Scientist: The target is diaminopimelate epimerase from Bacillaceae: MNYLFHFETMKVVMIMKEEYRFRFQVHKVEESGDEYQSRDVTVFARIYNNKKDLICEGLFRVRFNAIGIYPFPADVAELISSKHLQRLLLMELKRYIKPQRKYLTPGEYKPVW

The starting antibody Fv, with its heavy chain (HC) and light chain (LC) each numbered sequentially, is: VH: QVQLVQSGAEVKKPGSSVKVSCKASGYTFNGNAISWVRQAPGQGLEYLGIIFPSLGTANYNEKFKGRVTITADKSTSTAYMELSSLRSEDTAVYYCARRIFSEDGSGPGLDVWGQGTMVTVSS VL: DVVMTQSPLSLPVTLGQPASISCRSSQSLSDDDEFIELYWFQQRPGQSPRRLIYEVSNRDSGVPDRFSGSGSGTDFTLKISRVEAEDVGVYYCMQSGPFLLTFGQGTKLEIK

Folding the sequences together gives this model.
Amino acid sequence: MNYLFHFETMKVVMIMKEEYRFRFQVHKVEESGDEYQSRDVTVFARIYNNKKDLICEGLFRVRFNAIGIYPFPADVAELISSKHLQRLLLMELKRYIKPQRKYLTPGEYKPVW
Amino acid sequence: QVQLVQSGAEVKKPGSSVKVSCKASGYTFNGNAISWVRQAPGQGLEYLGIIFPSLGTANYNEKFKGRVTITADKSTSTAYMELSSLRSEDTAVYYCARRIFSEDGSGPGLDVWGQGTMVTVSS
Amino acid sequence: DVVMTQSPLSLPVTLGQPASISCRSSQSLSDDDEFIELYWFQQRPGQSPRRLIYEVSNRDSGVPDRFSGSGSGTDFTLKISRVEAEDVGVYYCMQSGPFLLTFGQGTKLEIK
């Protein structure tokens, strides 16, 4: 198994807005096989509430291509019931992926935490 | 009530394979991971791997040299663990255990365990 | 890979006396001592493991308040303030990474 290590693409992002904290890391990147030459990033996330309890962890896909960045809403809705938290996670996933796009090459990434 | 019910005990010969099932009930199977842990007689707990049923993604303890395969069937809320090329040292009780998530923050690590499946490997 | 090391491995205790079990990780489990996925389990003879403590110090529902967990960094402790006969069994610590779960070796608690 080839492990790609992108230390800066695996930074923990903690957002205090609405008292949730998010930690992200890239698990893998794949070519999507679509006509837009998209890449699908599988992101591992941990979400903590304002009491610092872990309330969600799981895998969430984000597609990106020359047009834009598209988290998969179905992945989020399957794991999270709060519509507010769903919208916040979708926004934070997009923010996490956007600056990393040129470094997110296909392959599997070793967990850093 | 939340339950994980495992398949029955098995007696296997060296070199064969075993597939243990873990049927979940009383909670949303797709939203929660299932881990597999084993315990040899008189020994401690040893982690085998995990599956996230939502995407069907599994990850394994490398100690098993690719001998373990973990899968999930969302339609039946059942996880499976298959161990191949069995050896006598694979004799153990095999447990499934879930990682639950609550938006209220109840802590996810292995809160509910199956009853265990004894696998005996002998000639 | 994170290695969890428990001490002692065998713990004979007199009824009514306190007990203390140490768990040490080979590397820090937290970025800032706050988001620690460290767990304690009890396994009574002939039973499946039962979760006692989640996220270092939180007791599960139905766990007596004589059980308490503490620690940070690499050092974690489970304490039983007054051991009762029903506490006999093996106690395991566990850390939870994204994919890898690691158990300590276990501490067998016995009544003297």

Colleague: All structures and outcomes here are computed predictions, and none has been confirmed by experiment.

Scientist: What does HC p.Leu55Asp do?

Colleague: HC Leu55, in CDR-H2, rests against target Leu59 and Arg61. The mutant scores far below the starting design, which remains the baseline. No reliable pose emerges, but a charged group probably suits target Leu59 poorly.

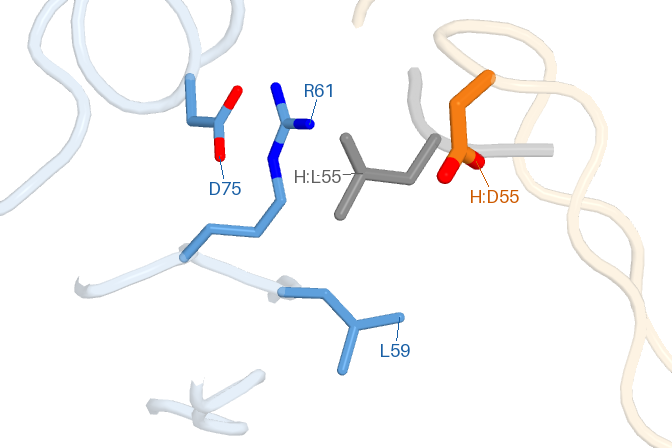
HC p.Leu55Asp is overlaid on the earlier pose, with the old side chain gray, the new one orange, and target Leu59, Arg61 and Asp75 blue. The close-ups each come from a single predicted structure, whose polar contacts are dashed; the text counts only contacts that most of the models share.

Scientist: What about HC p.Phe101His + HC p.Pro108Leu + LC p.Phe99His?

Colleague: In CDR-H3, HC Phe101 lies along target Ile55, Cys56 and Glu57, and HC Pro108 meets target Leu54. LC Phe99, in CDR-L3, contacts target His27 and Pro111. The ranking hardly moves, so none is kept. HC His101 hydrogen-bonds to the target backbone, HC Leu108 spans target Leu54 through Glu57, and LC His99 trades target His27 for a bond to Gln25. Gains and losses may cancel.

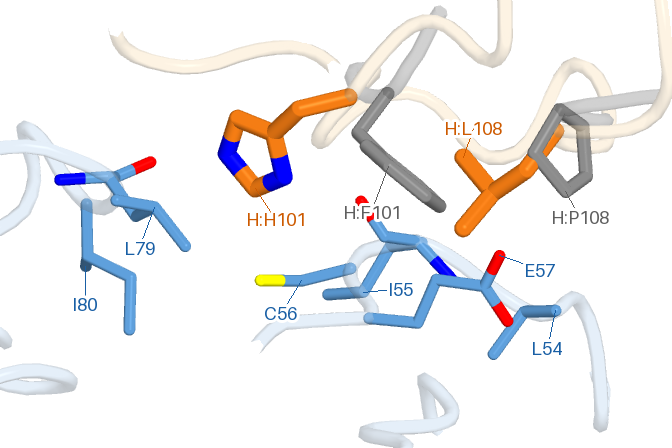
HC p.Phe101His + HC p.Pro108Leu is shown with target Leu54 through Glu57, Leu79 and Ile80.

Scientist: And HC p.Ser102Leu?

Colleague: HC Ser102, in CDR-H3, only grazes target Ile55. Leucine brings a large predicted loss, so serine stays. The mutant cannot be placed with confidence; perhaps the loop lacks room for leucine.

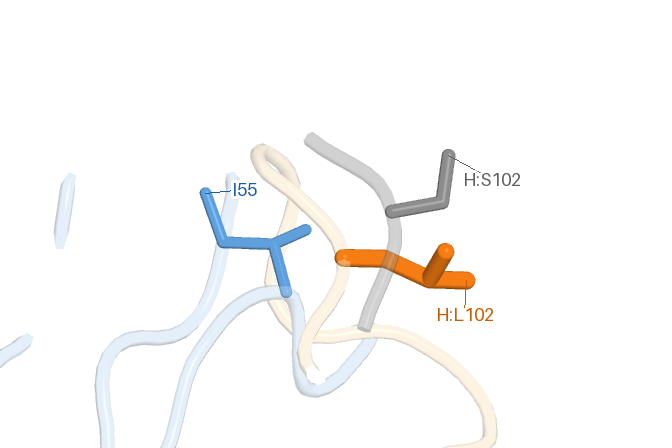
HC p.Ser102Leu is overlaid on the earlier pose beside target Ile55.

Scientist: How does HC p.Phe101His fare alone?

Colleague: It replaces the ring lying along target Ile55 through Glu57, and ranks far higher, becoming the baseline. HC His101 merely brushes target Leu54. LC Glu37 and Glu55 lose their contacts with that leucine, but LC Glu55 also escapes the like charge of target Asp53. Less crowding or repulsion may explain the gain, which the two accompanying mutations apparently masked earlier.

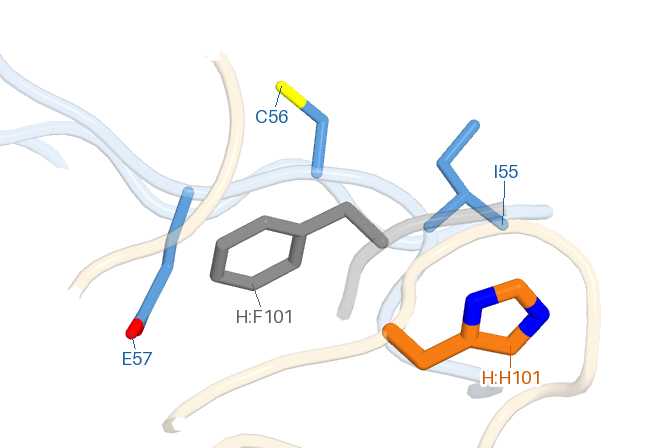
HC p.Phe101His is shown with target Ile55, Cys56 and Glu57.

Scientist: What happens with HC p.Gly107Pro?

Colleague: This CDR-H3 glycine skims target Leu54. The mutant scores level with the baseline and is set aside. Proline finds no stable contact, and new hydrogen bonds from HC Glu103 to target Ser81 bring no evident benefit.

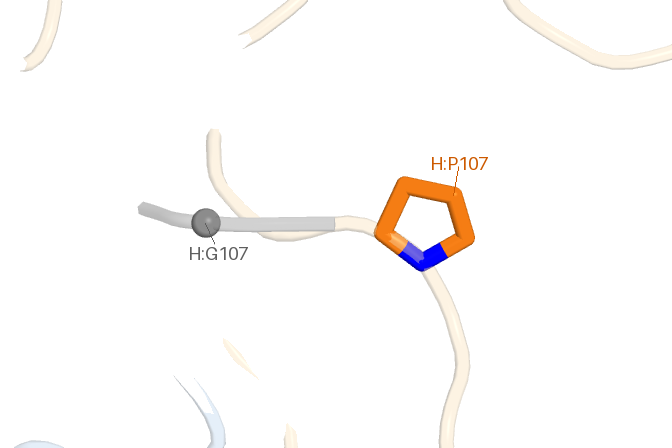
HC p.Gly107Pro is shown with the old binder overlaid on the new pose and no target residue close enough to draw.

Scientist: And HC p.Leu55Phe?

Colleague: The leucine sits against target Leu59 and Arg61. Replacing it is expected to reduce affinity sharply, so it stays. Phenylalanine keeps both contacts and adds target Thr42, while LC Glu55 again approaches target Asp53. Shape seems to matter here as well as hydrophobicity.

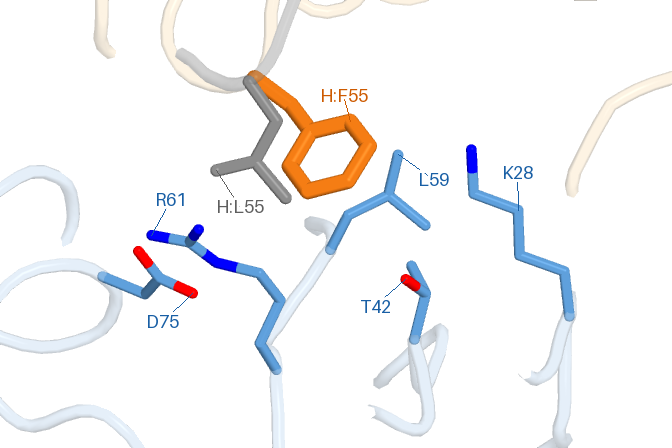
HC p.Leu55Phe is shown with target Lys28, Thr42, Leu59, Arg61 and Asp75.

Scientist: What of HC p.Thr57Ile + HC p.His101Thr + LC p.Ile36Thr?

Colleague: HC Thr57, in CDR-H2, contacts target Leu59, HC His101 brushes target Leu54, and LC Ile36, in CDR-L1, has no consistent partner. The mutant scores above the baseline, and all three carry forward. HC Ile57 offers target Leu59 a more hydrophobic neighbour, HC Thr101 pairs backbone to backbone with target Glu57, and LC Thr36 remains unengaged. Either HC change could plausibly help, but neither is isolated.

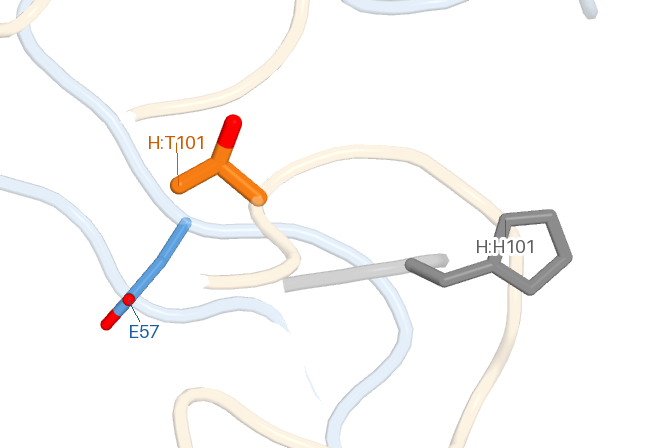
HC p.His101Thr is shown beside target Glu57, with the old binder overlaid on the new pose.

Scientist: How about HC p.Pro108Met?

Colleague: The proline now touches target Leu54 and Glu57. Methionine ranks lower and is dropped. It keeps target Leu54 but exchanges Glu57 for Cys56, and the loop may miss proline's rigidity.

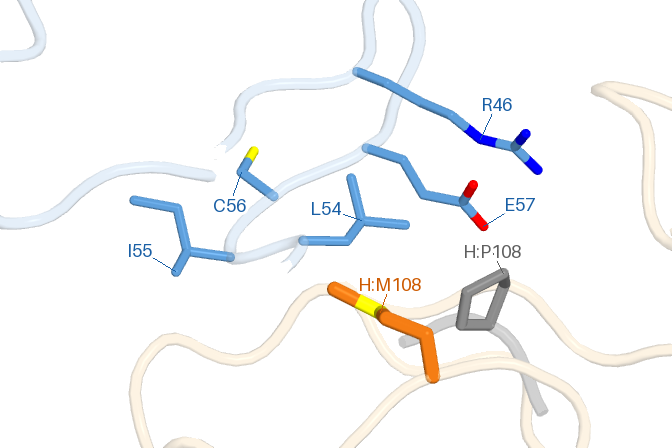
HC p.Pro108Met is shown with target Arg46 and Leu54 through Glu57.

Scientist: What comes of HC p.Ser54His + HC p.Leu55Tyr + LC p.Glu34Trp?

Colleague: In CDR-H2, HC Ser54 meets target Glu78, and HC Leu55 meets target Leu59 and Arg61. LC Glu34, in CDR-L1, forms a salt bridge with target Arg21 and touches Lys52. The predicted loss is large, so the baseline holds. HC Tyr55 hydrogen-bonds to target Arg61 and Asp75, and LC Trp34 reaches target Tyr48, but HC His54 scarcely meets target Glu78. Losing the salt bridges from LC Glu34 and from framework HC Lys74 to target Glu78 may contribute, as may another ring at HC 55.

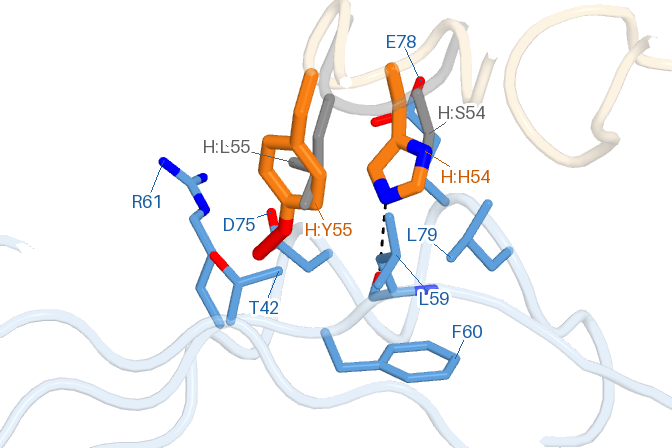
HC p.Ser54His + HC p.Leu55Tyr is shown with target residues including Leu59, Arg61, Asp75 and Glu78.

Scientist: And HC p.Gly31Ser + HC p.Ser54Thr + LC p.Phe35Tyr?

Colleague: HC Gly31, in CDR-H1, grazes target Glu78 and Leu79, and HC Ser54 contacts that glutamate. LC Phe35, in CDR-L1, nestles among target Arg21, Tyr48 and Lys52. The prediction is essentially unchanged, as is the baseline. HC Ser31 stays marginal, HC Thr54 adds target Leu79, and LC Tyr35 retains only target Lys52, possibly an even trade.

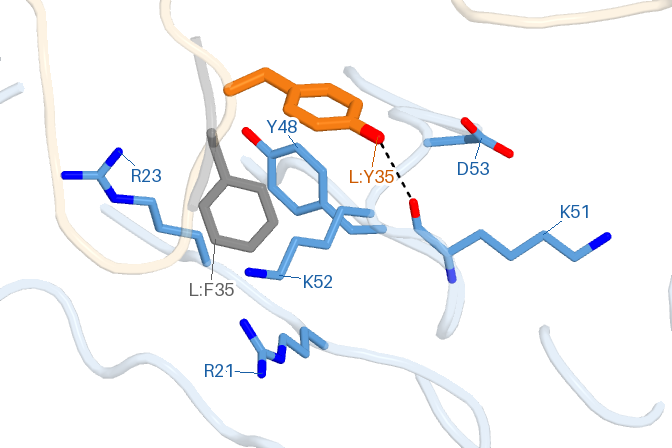
LC p.Phe35Tyr is shown with target residues including Arg21, Tyr48 and Lys52.

Scientist: What does HC p.Ile100Ser do?

Colleague: This CDR-H3 isoleucine hardly reaches target Glu57. Serine gives a predicted gain and joins the baseline. It makes no lasting contact itself, but HC Phe52, Ser54 and Thr101 pick up target Gly58, Leu79 and Leu54, respectively, and LC Glu55 moves clear of target Asp53. The smaller residue probably lets the loops settle better.

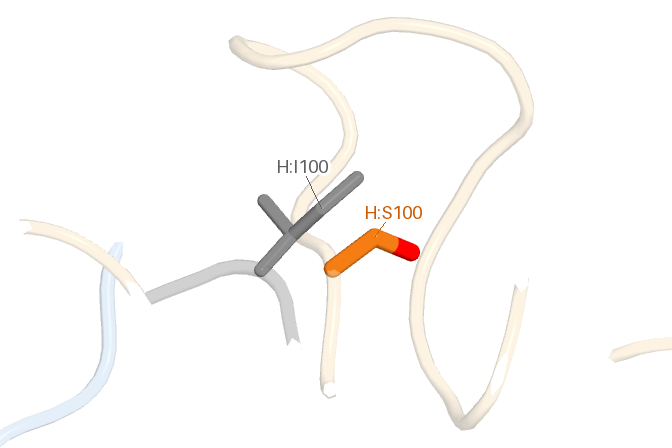
HC p.Ile100Ser is shown with no target residue near enough to draw.

Scientist: And LC p.Asp32Ser?

Colleague: This CDR-L1 aspartate has no regular target partner. The mutant ranks about the same and is not kept. Serine has no partner either, which may explain the indifference, although LC Ser96 loses its backbone hydrogen bond to target Arg46.

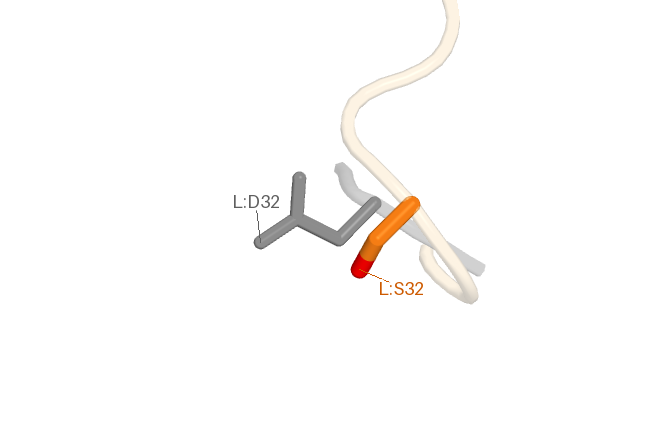
LC p.Asp32Ser is shown with no target residue in drawing range.

Scientist: How about HC p.Leu55Met + LC p.Asp33Gln + LC p.Gly97Trp?

Colleague: HC Leu55 contacts target Leu59 and Arg61, LC Asp33 in CDR-L1 skims target Lys52, and the backbone of LC Gly97 in CDR-L3 hydrogen-bonds to target Arg46. The mutant scores far below the baseline and is discarded. HC Met55 keeps leucine's partners, while LC Gln33 has none. LC Trp97 spreads over target Arg23, Gln25, Phe44, Arg46 and Trp113, but the backbone bond to Arg46 disappears, and LC Pro98 loses target Trp113. That rearrangement could be costly, though no single mutation can be blamed.

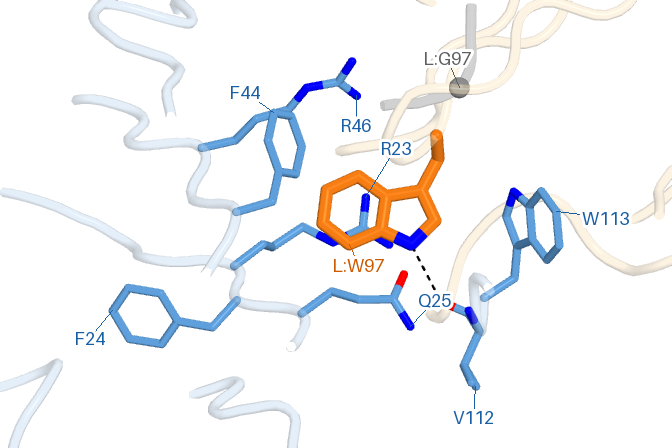
LC p.Gly97Trp is shown with target residues including Arg23, Phe44, Arg46 and Trp113.

Scientist: What happens with HC p.Thr101Arg?

Colleague: The threonine now lies along target Leu54, Ile55 and Cys56, hydrogen-bonding to the Ile55 backbone. Arginine is expected to reduce affinity, so threonine stays. HC Arg101 gives up target Leu54 and bonds to the backbone of target Leu79 instead. Together with phenylalanine and histidine, this suggests that the site prefers a compact polar residue.

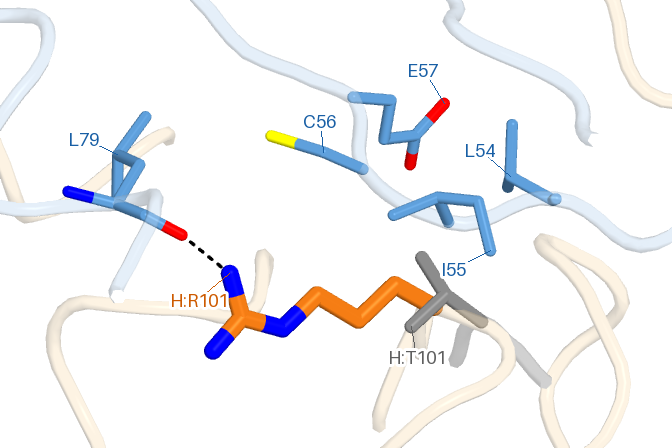
HC p.Thr101Arg is shown with target Leu54 through Glu57 and Leu79.

Scientist: And LC p.Pro98Val?

Colleague: This CDR-L3 proline sits against target Gln25, Phe44 and Trp113. Valine ranks lower and is not adopted. It keeps those partners and adds target Pro111 and a backbone bond to Trp113, so its own contacts do not explain the loss. A changed loop shape might, as LC Asp31 loses its salt bridge to target Arg23 and LC Glu37 leaves target Arg46.

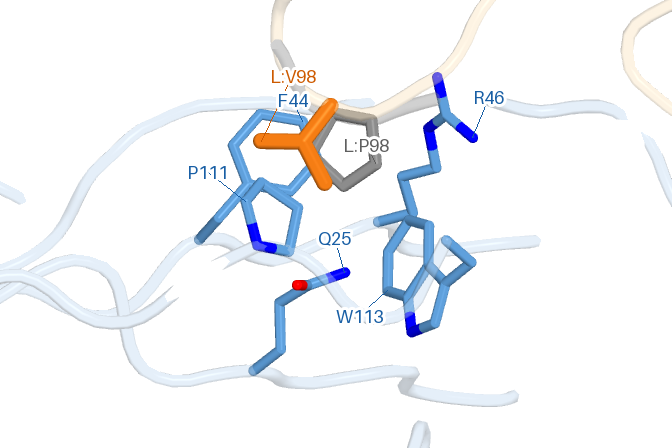
LC p.Pro98Val is shown with target Gln25, Phe44, Arg46, Pro111 and Trp113.

Scientist: What about HC p.Asn30His + HC p.Ser102Asn + LC p.Phe35Leu?

Colleague: HC Asn30, in CDR-H1, hydrogen-bonds to target Glu78, and HC Ser102 to the backbone of target Leu54. LC Phe35 contacts target Arg21, Tyr48 and Lys52. The mutant roughly ties with the baseline, which stands. HC His30 bonds to the target Glu78 backbone, HC Asn102 preserves serine's bonds and adds target Asp53, and LC Leu35 keeps only target Tyr48. Retained hydrogen bonding may account for the tolerance.

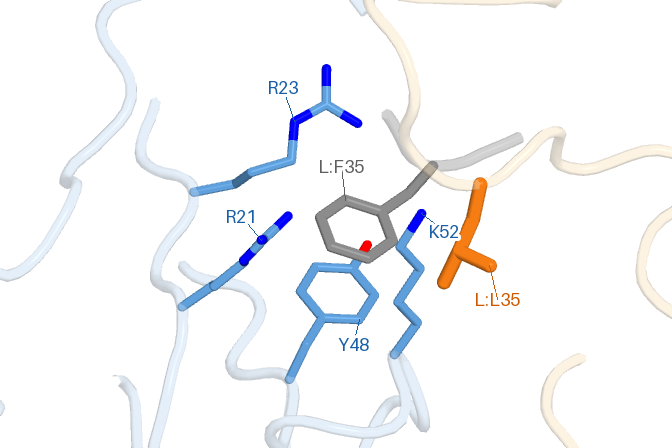
LC p.Phe35Leu is shown with target Arg21, Arg23, Tyr48 and Lys52.

Scientist: Which design ranks highest overall?

Colleague: The one carrying HC p.Thr57Ile + HC p.Ile100Ser + HC p.Phe101Thr + LC p.Ile36Thr, which scores far above the start and has a confidently predicted interface: VH: QVQLVQSGAEVKKPGSSVKVSCKASGYTFNGNAISWVRQAPGQGLEYLGIIFPSLGIANYNEKFKGRVTITADKSTSTAYMELSSLRSEDTAVYYCARRSTSEDGSGPGLDVWGQGTMVTVSS VL: DVVMTQSPLSLPVTLGQPASISCRSSQSLSDDDEFTELYWFQQRPGQSPRRLIYEVSNRDSGVPDRFSGSGSGTDFTLKISRVEAEDVGVYYCMQSGPFLLTFGQGTKLEIK

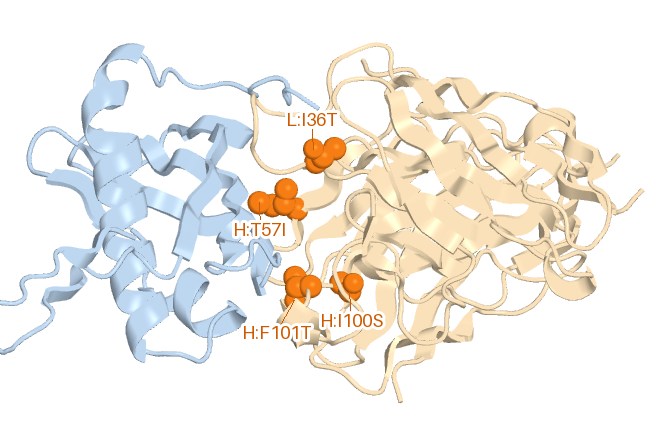
The final complex shows the target in pale blue, the binder in pale orange, and side chains that differ from the start as orange spheres.

Scientist: So what does this target want from a binder?

Colleague: The predictions favor small polar residues at HC 100 to 102, with Thr101 and Ser102 hydrogen-bonding to the target backbone at Ile55 and Leu54. They favor hydrophobic HC Phe52, Leu55 and Ile57 around target Leu59, and LC Pro98 and Phe99 against target Phe44. The modelled interface also pairs the LC Ser96 and Gly97 backbones with target Arg46, and holds salt bridges from HC Lys74, HC Arg99 and LC Asp31 to target Glu78, Glu57 and Arg23, respectively.

They argue against replacing HC Leu55, HC Pro108 or LC Pro98, against phenylalanine or arginine at HC 101, and against leucine at HC 102. Larger side chains often add contacts here without raising the ranking, so the predicted preference is for fit over bulk.